Mutating a minibinder against phosphoribosylglycinamide formyltransferase

The target, phosphoribosylglycinamide formyltransferase from Bacillota: MSPSAAKSPLSPPAPPTSPADSTSPASPATPTRLAIFASGSGTNFVNLVAATRDGRLFGCEVVVLFSDQPTARCLERAAELGIPAFTLERAGYPNRRTFETAIISRLSSYAPDLIALAGYMRILGSTLLTAYPGRIVNIHPALLPAFPGAHAIQDAYLARVPETGVTVHFVDAGIDSGPIILQQSLAVDPDWTLEELTANVHAVEYQLYPAALSKVINGESL

The starting binder, 63 residues long: MSELERRRENVRYDPSERNSLTLAEYLFRNGMTEELRRVLRAYLEHHPTESWDDAIEILEMIS

In silico complex, binder last:
Amino acid sequence: MSPSAAKSPLSPPAPPTSPADSTSPASPATPTRLAIFASGSGTNFVNLVAATRDGRLFGCEVVVLFSDQPTARCLERAAELGIPAFTLERAGYPNRRTFETAIISRLSSYAPDLIALAGYMRILGSTLLTAYPGRIVNIHPALLPAFPGAHAIQDAYLARVPETGVTVHFVDAGIDSGPIILQQSLAVDPDWTLEELTANVHAVEYQLYPAALSKVINGESL
Amino acid sequence: MSELERRRENVRYDPSERNSLTLAEYLFRNGMTEELRRVLRAYLEHHPTESWDDAIEILEMIS
């Protein structure tokens, strides 16, 4: 039977024909539908999927992964986790607007409510931002506004800061900007190697991103 | 090292879209027009599939 009897008719299952028999027991309708964007390994992507399955992030399901890199490890991880995925390369499009229009077109069948950037390295343009206003979230491995850009962990390491951290924020315009959702500091051991600093920052990310998304989806989280 | 010097160094090491436009944002906000022009020219030379329209769109969004 079609699963529309107990669920909102506006939230069909993902493109595979897997049954959509998960019922939202306490939610007013269906779980919040999360799309994740990643360009690389997808460690935050994997963590967010786990969080939706182990109770750290209730009321939410990951409905699709998008990568702009067809060889990215995150695509293999999506298949291993049973998460639908697609890839589009920027080089196949004449400009950011047409690239983002194609992304939106592919996303439409998944009907995402939120987009979480998880190691997505491309700058978002106005086409995506206006299609999902207030609905795009990013995680950055620094205490923004400190250390923006692609090498924040290395920059903090080389600056020998006594403290760094992780910021989760809305993406509304600009680069590494937008209202902060949650931010968590990390005391830096001066004897850490770059690899040790990186692992400790990632550990903070794995706690902070599910918490920040829970705050967005479910209101204040404890 | 200042934030500007750090952004310059990141572009020298890795002239990716993100690093280049992160430096461009700083230069734009601080009225450093001559360096901004040079940074954007270099960015487009490193990224031949990008366009002036794409770069201008980003700068206009951050203003």

The site is mostly loops, including target residues 120–125, 147–151 and 173–176, with R90, R96 and D155 on adjoining helices. The binder meets it with helices 1, 2 and 4 and nearby loops. Below, residues numbered 90 or higher belong to the target, and the rest to the binder.

All structures and outcomes here come from computation, and none from experiment. Each mutant is compared with the parent sequence, meaning the best design up to that point.

1. D54Q changes a helix 4 aspartate that forms a salt bridge with target R90, touches N95 and hydrogen-bonds to the R96 backbone. The mutant underperforms in silico. Q54 only grazes R96, and the hydrogen bonds from binder R18 and E57 disappear too. A neutral amide is probably a poor substitute for an acid beside these arginines.

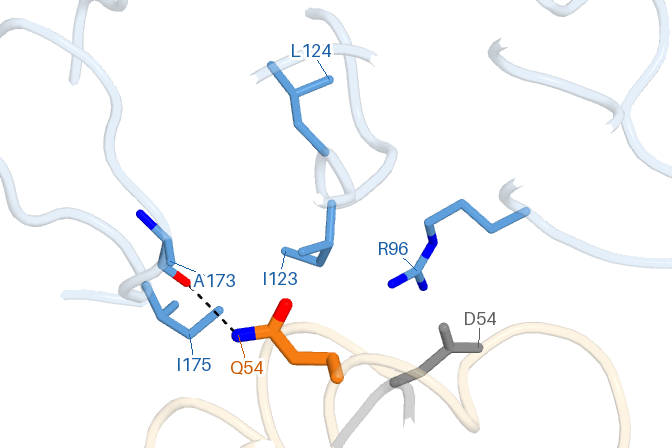
D54Q near target R96 and I123, with the old binder laid onto the new pose (old side chain gray, new one orange, target residues blue). Throughout, dashed lines are the polar contacts of just the one model drawn; the text goes by what most predictions agree on, which may be fewer bonds.

2. R6Q/R18Q replaces two arginines. R6 in helix 1 rests against target F147 and D155, while R18 in helix 2 pairs with D176, hydrogen-bonds to the Y120 backbone and touches I123, G149 and A150. This pair underperforms badly, and no reliable binding mode is predicted. Losing positive charge beside two aspartates is a plausible cause, but the mutations cannot be judged separately.

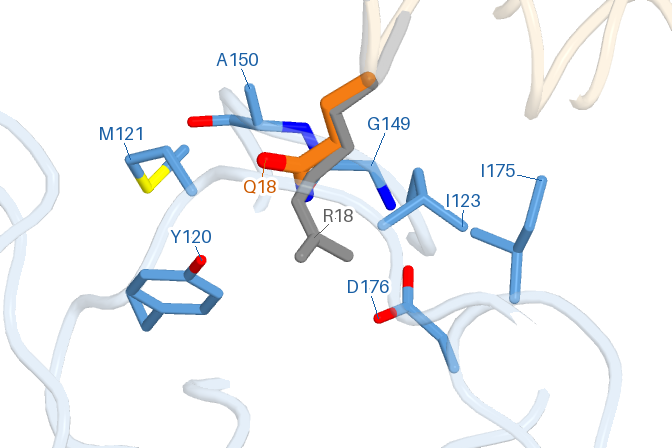
R18Q near target Y120, I123 and D176, with the mutant laid onto the parent's pose.

3. T22F swaps a helix 2 threonine touching target P148 for an aromatic residue. It outperforms the starting design in silico and becomes the parent sequence. The ring reaches G149 and I175 as well as P148. That extra nonpolar coverage seems to outweigh the loss of hydrogen bonds from binder N10 to D155 and from D14 to H151.

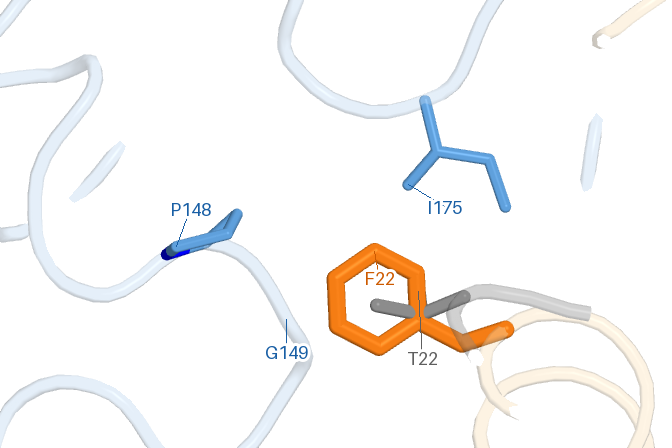
T22F with target P148, G149 and I175.

4. T49V alters a loop threonine that lies against target A91. The result is level with the parent, which stays. Valine has nearly the same shape, with a methyl in place of the hydroxyl, and touches R90 as well as A91. The added contact brings no evident benefit here.

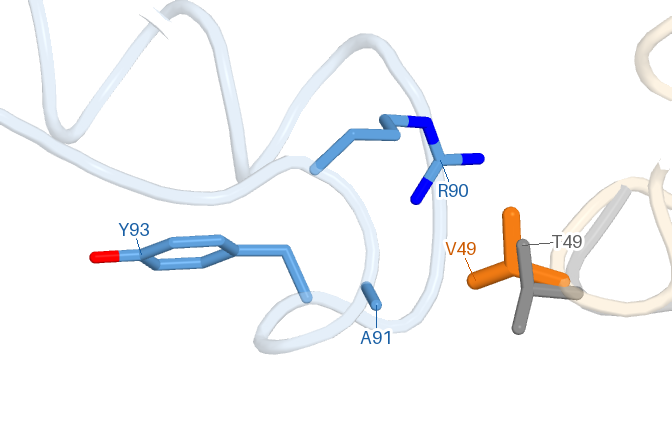
T49V with target R90, A91 and Y93.

5. R6H/I62T changes the arginine beside target F147 and D155 and a helix 4 isoleucine that contacts I175. The parent outperforms this mutant. H6 merely brushes F147, and T62 touches G174 instead of I175. Either the shorter, mostly neutral histidine or the more polar threonine could be responsible.

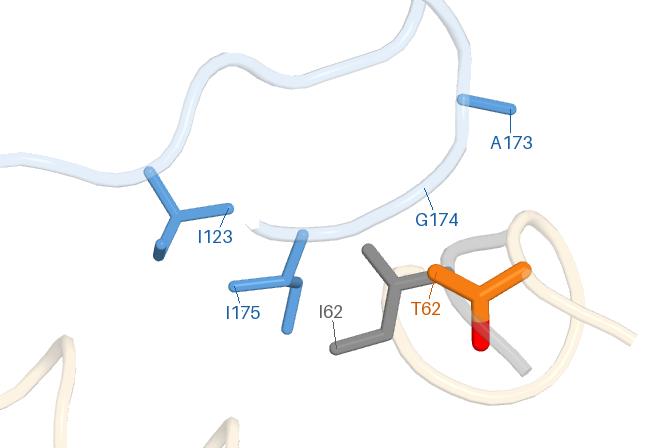
I62T with target I123, A173, G174 and I175.

6. T49F puts a ring on the loop position next to target A91. In silico, it underperforms. F49 keeps the A91 contact and its backbone hydrogen-bonds to R90, so the contacts do not explain the drop. The loop may simply suit a compact side chain.

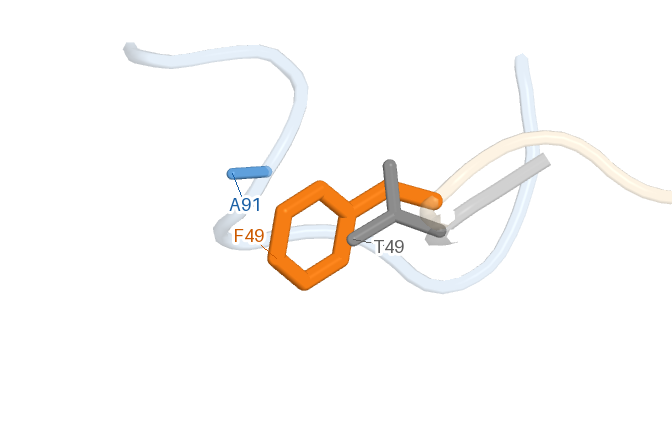
T49F beside target A91.

7. R18Y/D54E replaces R18, which in this parent touches target M121 and A150, and lengthens D54, now paired with R96. The mutant performs about the same and is not kept. Y18 lies along I123, G149 and A150 and hydrogen-bonds to D176, whereas E54 loses the salt bridge and scarcely reaches N95. A gain may be offsetting a loss, or both changes may be neutral.

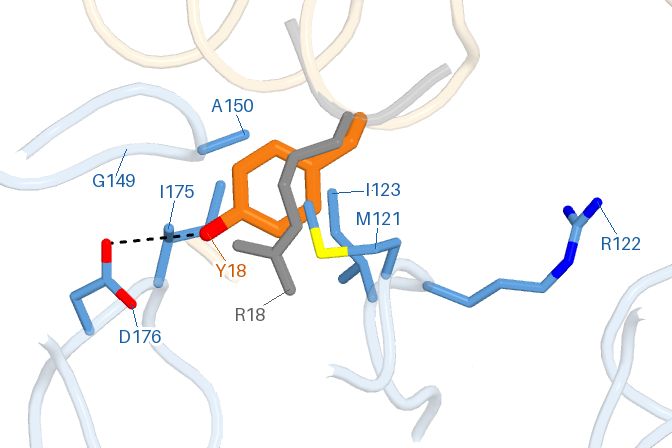
R18Y with target M121, I123, G149, A150 and D176.

8. E17D shortens the helix 2 glutamate that forms salt bridges with target R96 and R122. It underperforms by a wide margin, and the complex can no longer be modelled with confidence. Since the charge is unchanged, reach is the likely problem: one methylene fewer may leave the carboxylate unable to engage both arginines.

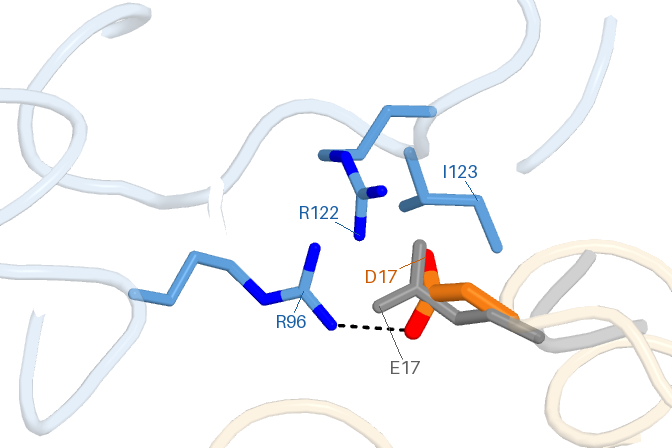
E17D with target R96, R122 and I123.

9. A42R changes a helix 3 alanine that has no consistent contact with the target. The outcome is essentially unchanged, and the parent stays. The arginine finds no lasting partner either, as expected for a position away from the interface.

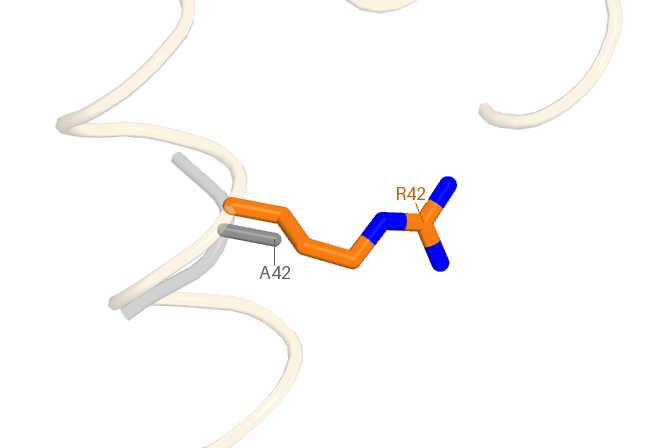
A42R, with no target residue close enough to be drawn.

10. R6E reverses the charge of the residue lying against target F147 and D155. The mutant heavily underperforms in silico. E6 has no stable hold on the target, and repulsion from D155 is a reasonable explanation. This single mutation shows that position 6 matters in itself, and suggests it contributed to the losses in mutants 2 and 5.

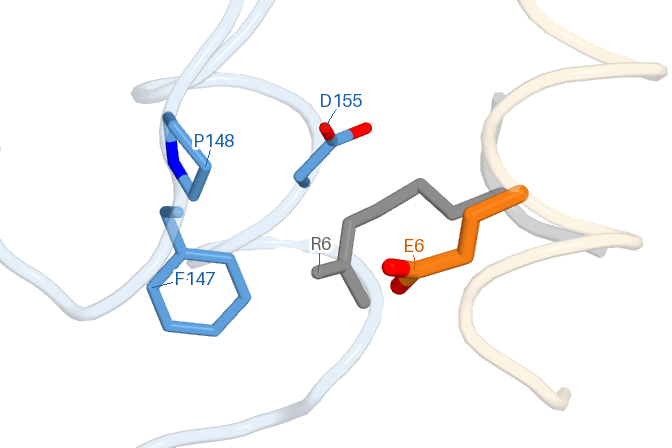
R6E with target F147, P148 and D155.

11. F22S exchanges the ring covering target P148, G149 and I175 for a small polar side chain. The parent outperforms it by far, and the mutant has no dependable predicted pose. Serine probably offers this patch too little nonpolar surface, lacking even the methyl of the original threonine.

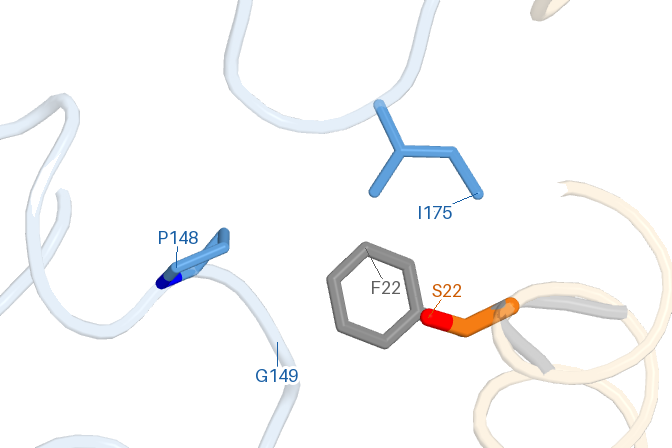
F22S near target P148, G149 and I175, with the mutant laid onto the parent's pose.

12. E3Y/I62H changes a helix 1 glutamate that just grazes target P148, along with the isoleucine against I175. The combination underperforms. Yet Y3 settles against P148, and H62 touches A173, G174 and I175 and hydrogen-bonds to the A173 backbone. These richer contacts do not account for the result, and neither mutation can be singled out.

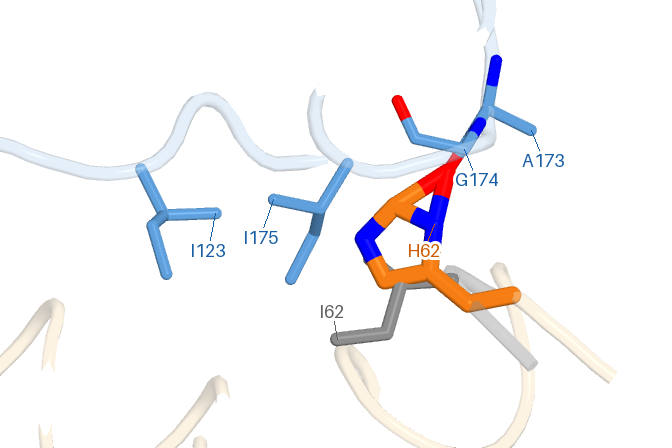
I62H with target I123, A173, G174 and I175.

13. L21F/F22T enlarges the helix 2 leucine touching target I123 and restores threonine at position 22, where the ring covers P148, G149 and I175. This mutant outperforms in silico and takes over as the parent sequence. F21 rests on I123, T22 keeps P148 and G149, and the N10–D155 and D14–H151 hydrogen bonds return. Only L21F now differs from the start, so phenylalanine appears more useful at 21 than at 22, perhaps because it adds nonpolar surface while sparing those bonds.

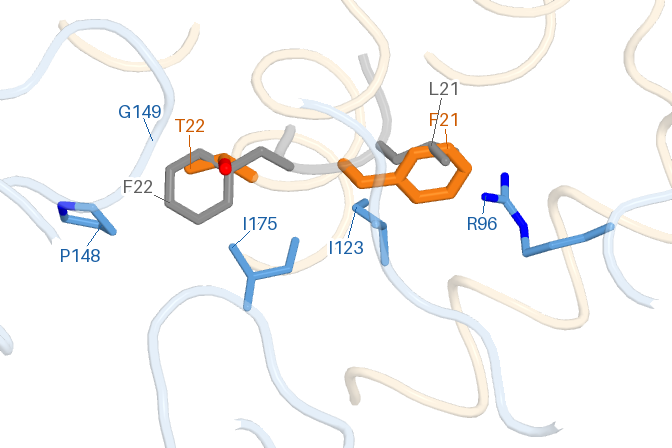
L21F/F22T with target R96, I123, P148, G149 and I175.

14. T49V comes up again on the new parent, where the threonine still touches target A91. This time it outperforms, and it is carried forward. V49 contacts R90 and A91 and makes a backbone hydrogen bond to R90. The same side-chain contacts gave no advantage in mutant 4, so the benefit apparently depends on the residues at 21 and 22, possibly through how they seat the binder.

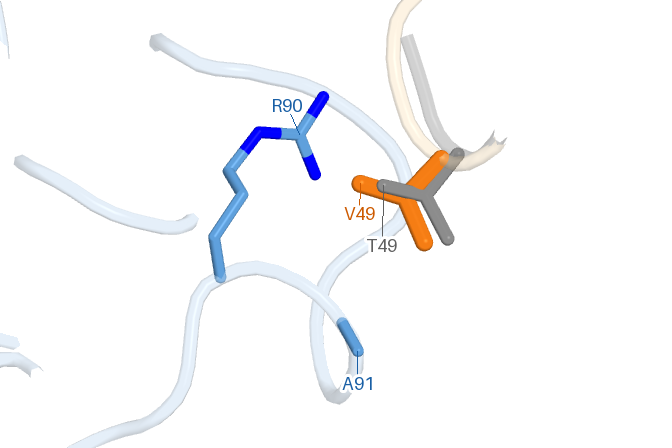
T49V with target R90 and A91.

15. F21L returns the phenylalanine against target I123 to leucine, leaving V49 in place. The mutant underperforms sharply in silico. L21 makes only glancing contact with I123 and I175. As the sole change, it shows that this parent relies on F21, most likely because the ring fills space that leucine cannot.

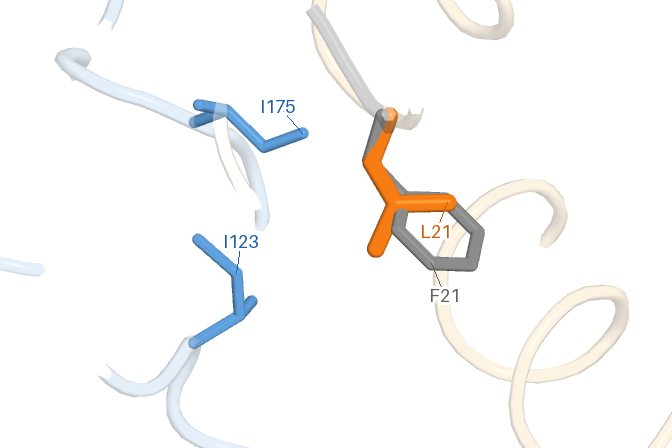
F21L with target I123 and I175.

16. T22S/M61S trims the threonine on target P148 and G149 and a helix 4 methionine lying against G125 and A173. Together they underperform severely. S22 hardly reaches P148 and I175, and S61 only skims L124, A173 and G174. Lost nonpolar contact is the likely cause, consistent with mutant 11, though each mutation's share is unknown.

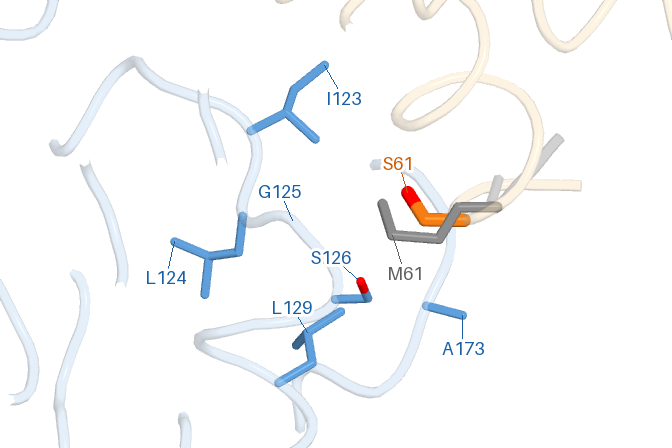
M61S with target L124, G125, S126 and A173.

17. M61Y places an aromatic residue where the methionine meets target G125 and A173. It underperforms the parent in silico. Y61 keeps A173 and touches S126 and L129, but loses G125. A flexible methionine may follow this surface better than a rigid ring does.

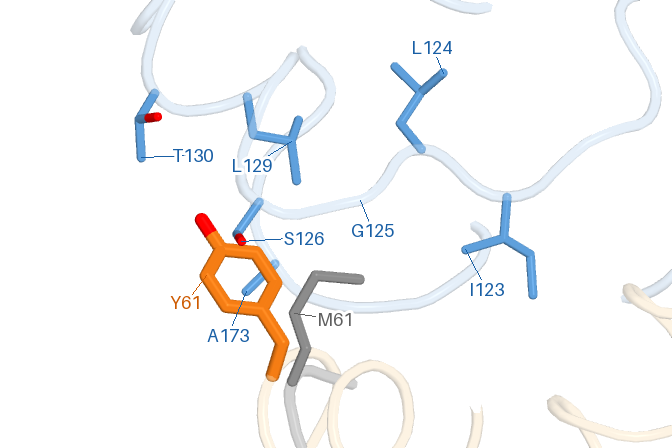
M61Y with target G125, S126, L129 and A173.

The best design overall is mutant 14, which carries L21F/T49V. It far outperforms the starting binder in silico, and its interface is predicted with confidence.

Final sequence: MSELERRRENVRYDPSERNSFTLAEYLFRNGMTEELRRVLRAYLEHHPVESWDDAIEILEMIS

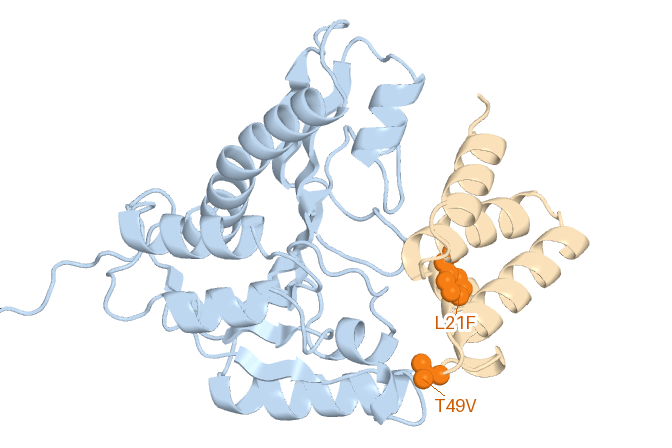
The final complex, with the target pale blue, the binder pale orange and the side chains that differ from the start as orange spheres.

For this target, the predictions favor well-placed charges around a nonpolar center. Binder position 17 wants a full-length glutamate for target R96 and R122, position 54 an acid near R90 and R96, and position 6 an arginine beside F147 and D155. Binder R18 pairs with D176, though tyrosine there is tolerated alongside D54E. E50 and the polar contacts of N10, D14 and N19 also feature in the final model but are untested.

On the nonpolar side, the predictions favor phenylalanine at 21 against target I123, with threonine at 22 on P148 and G149. With that pair in place, a compact valine at 49 suits R90 and A91. Methionine at 61 and isoleucine at 62 are worth keeping, although 62 is only changed in double mutants. The changes predicted to be unfavorable are shortening E17, neutralizing D54, putting an acid at 6, shrinking 22 to serine, returning 21 to leucine, and placing an aromatic ring at 49 or 61.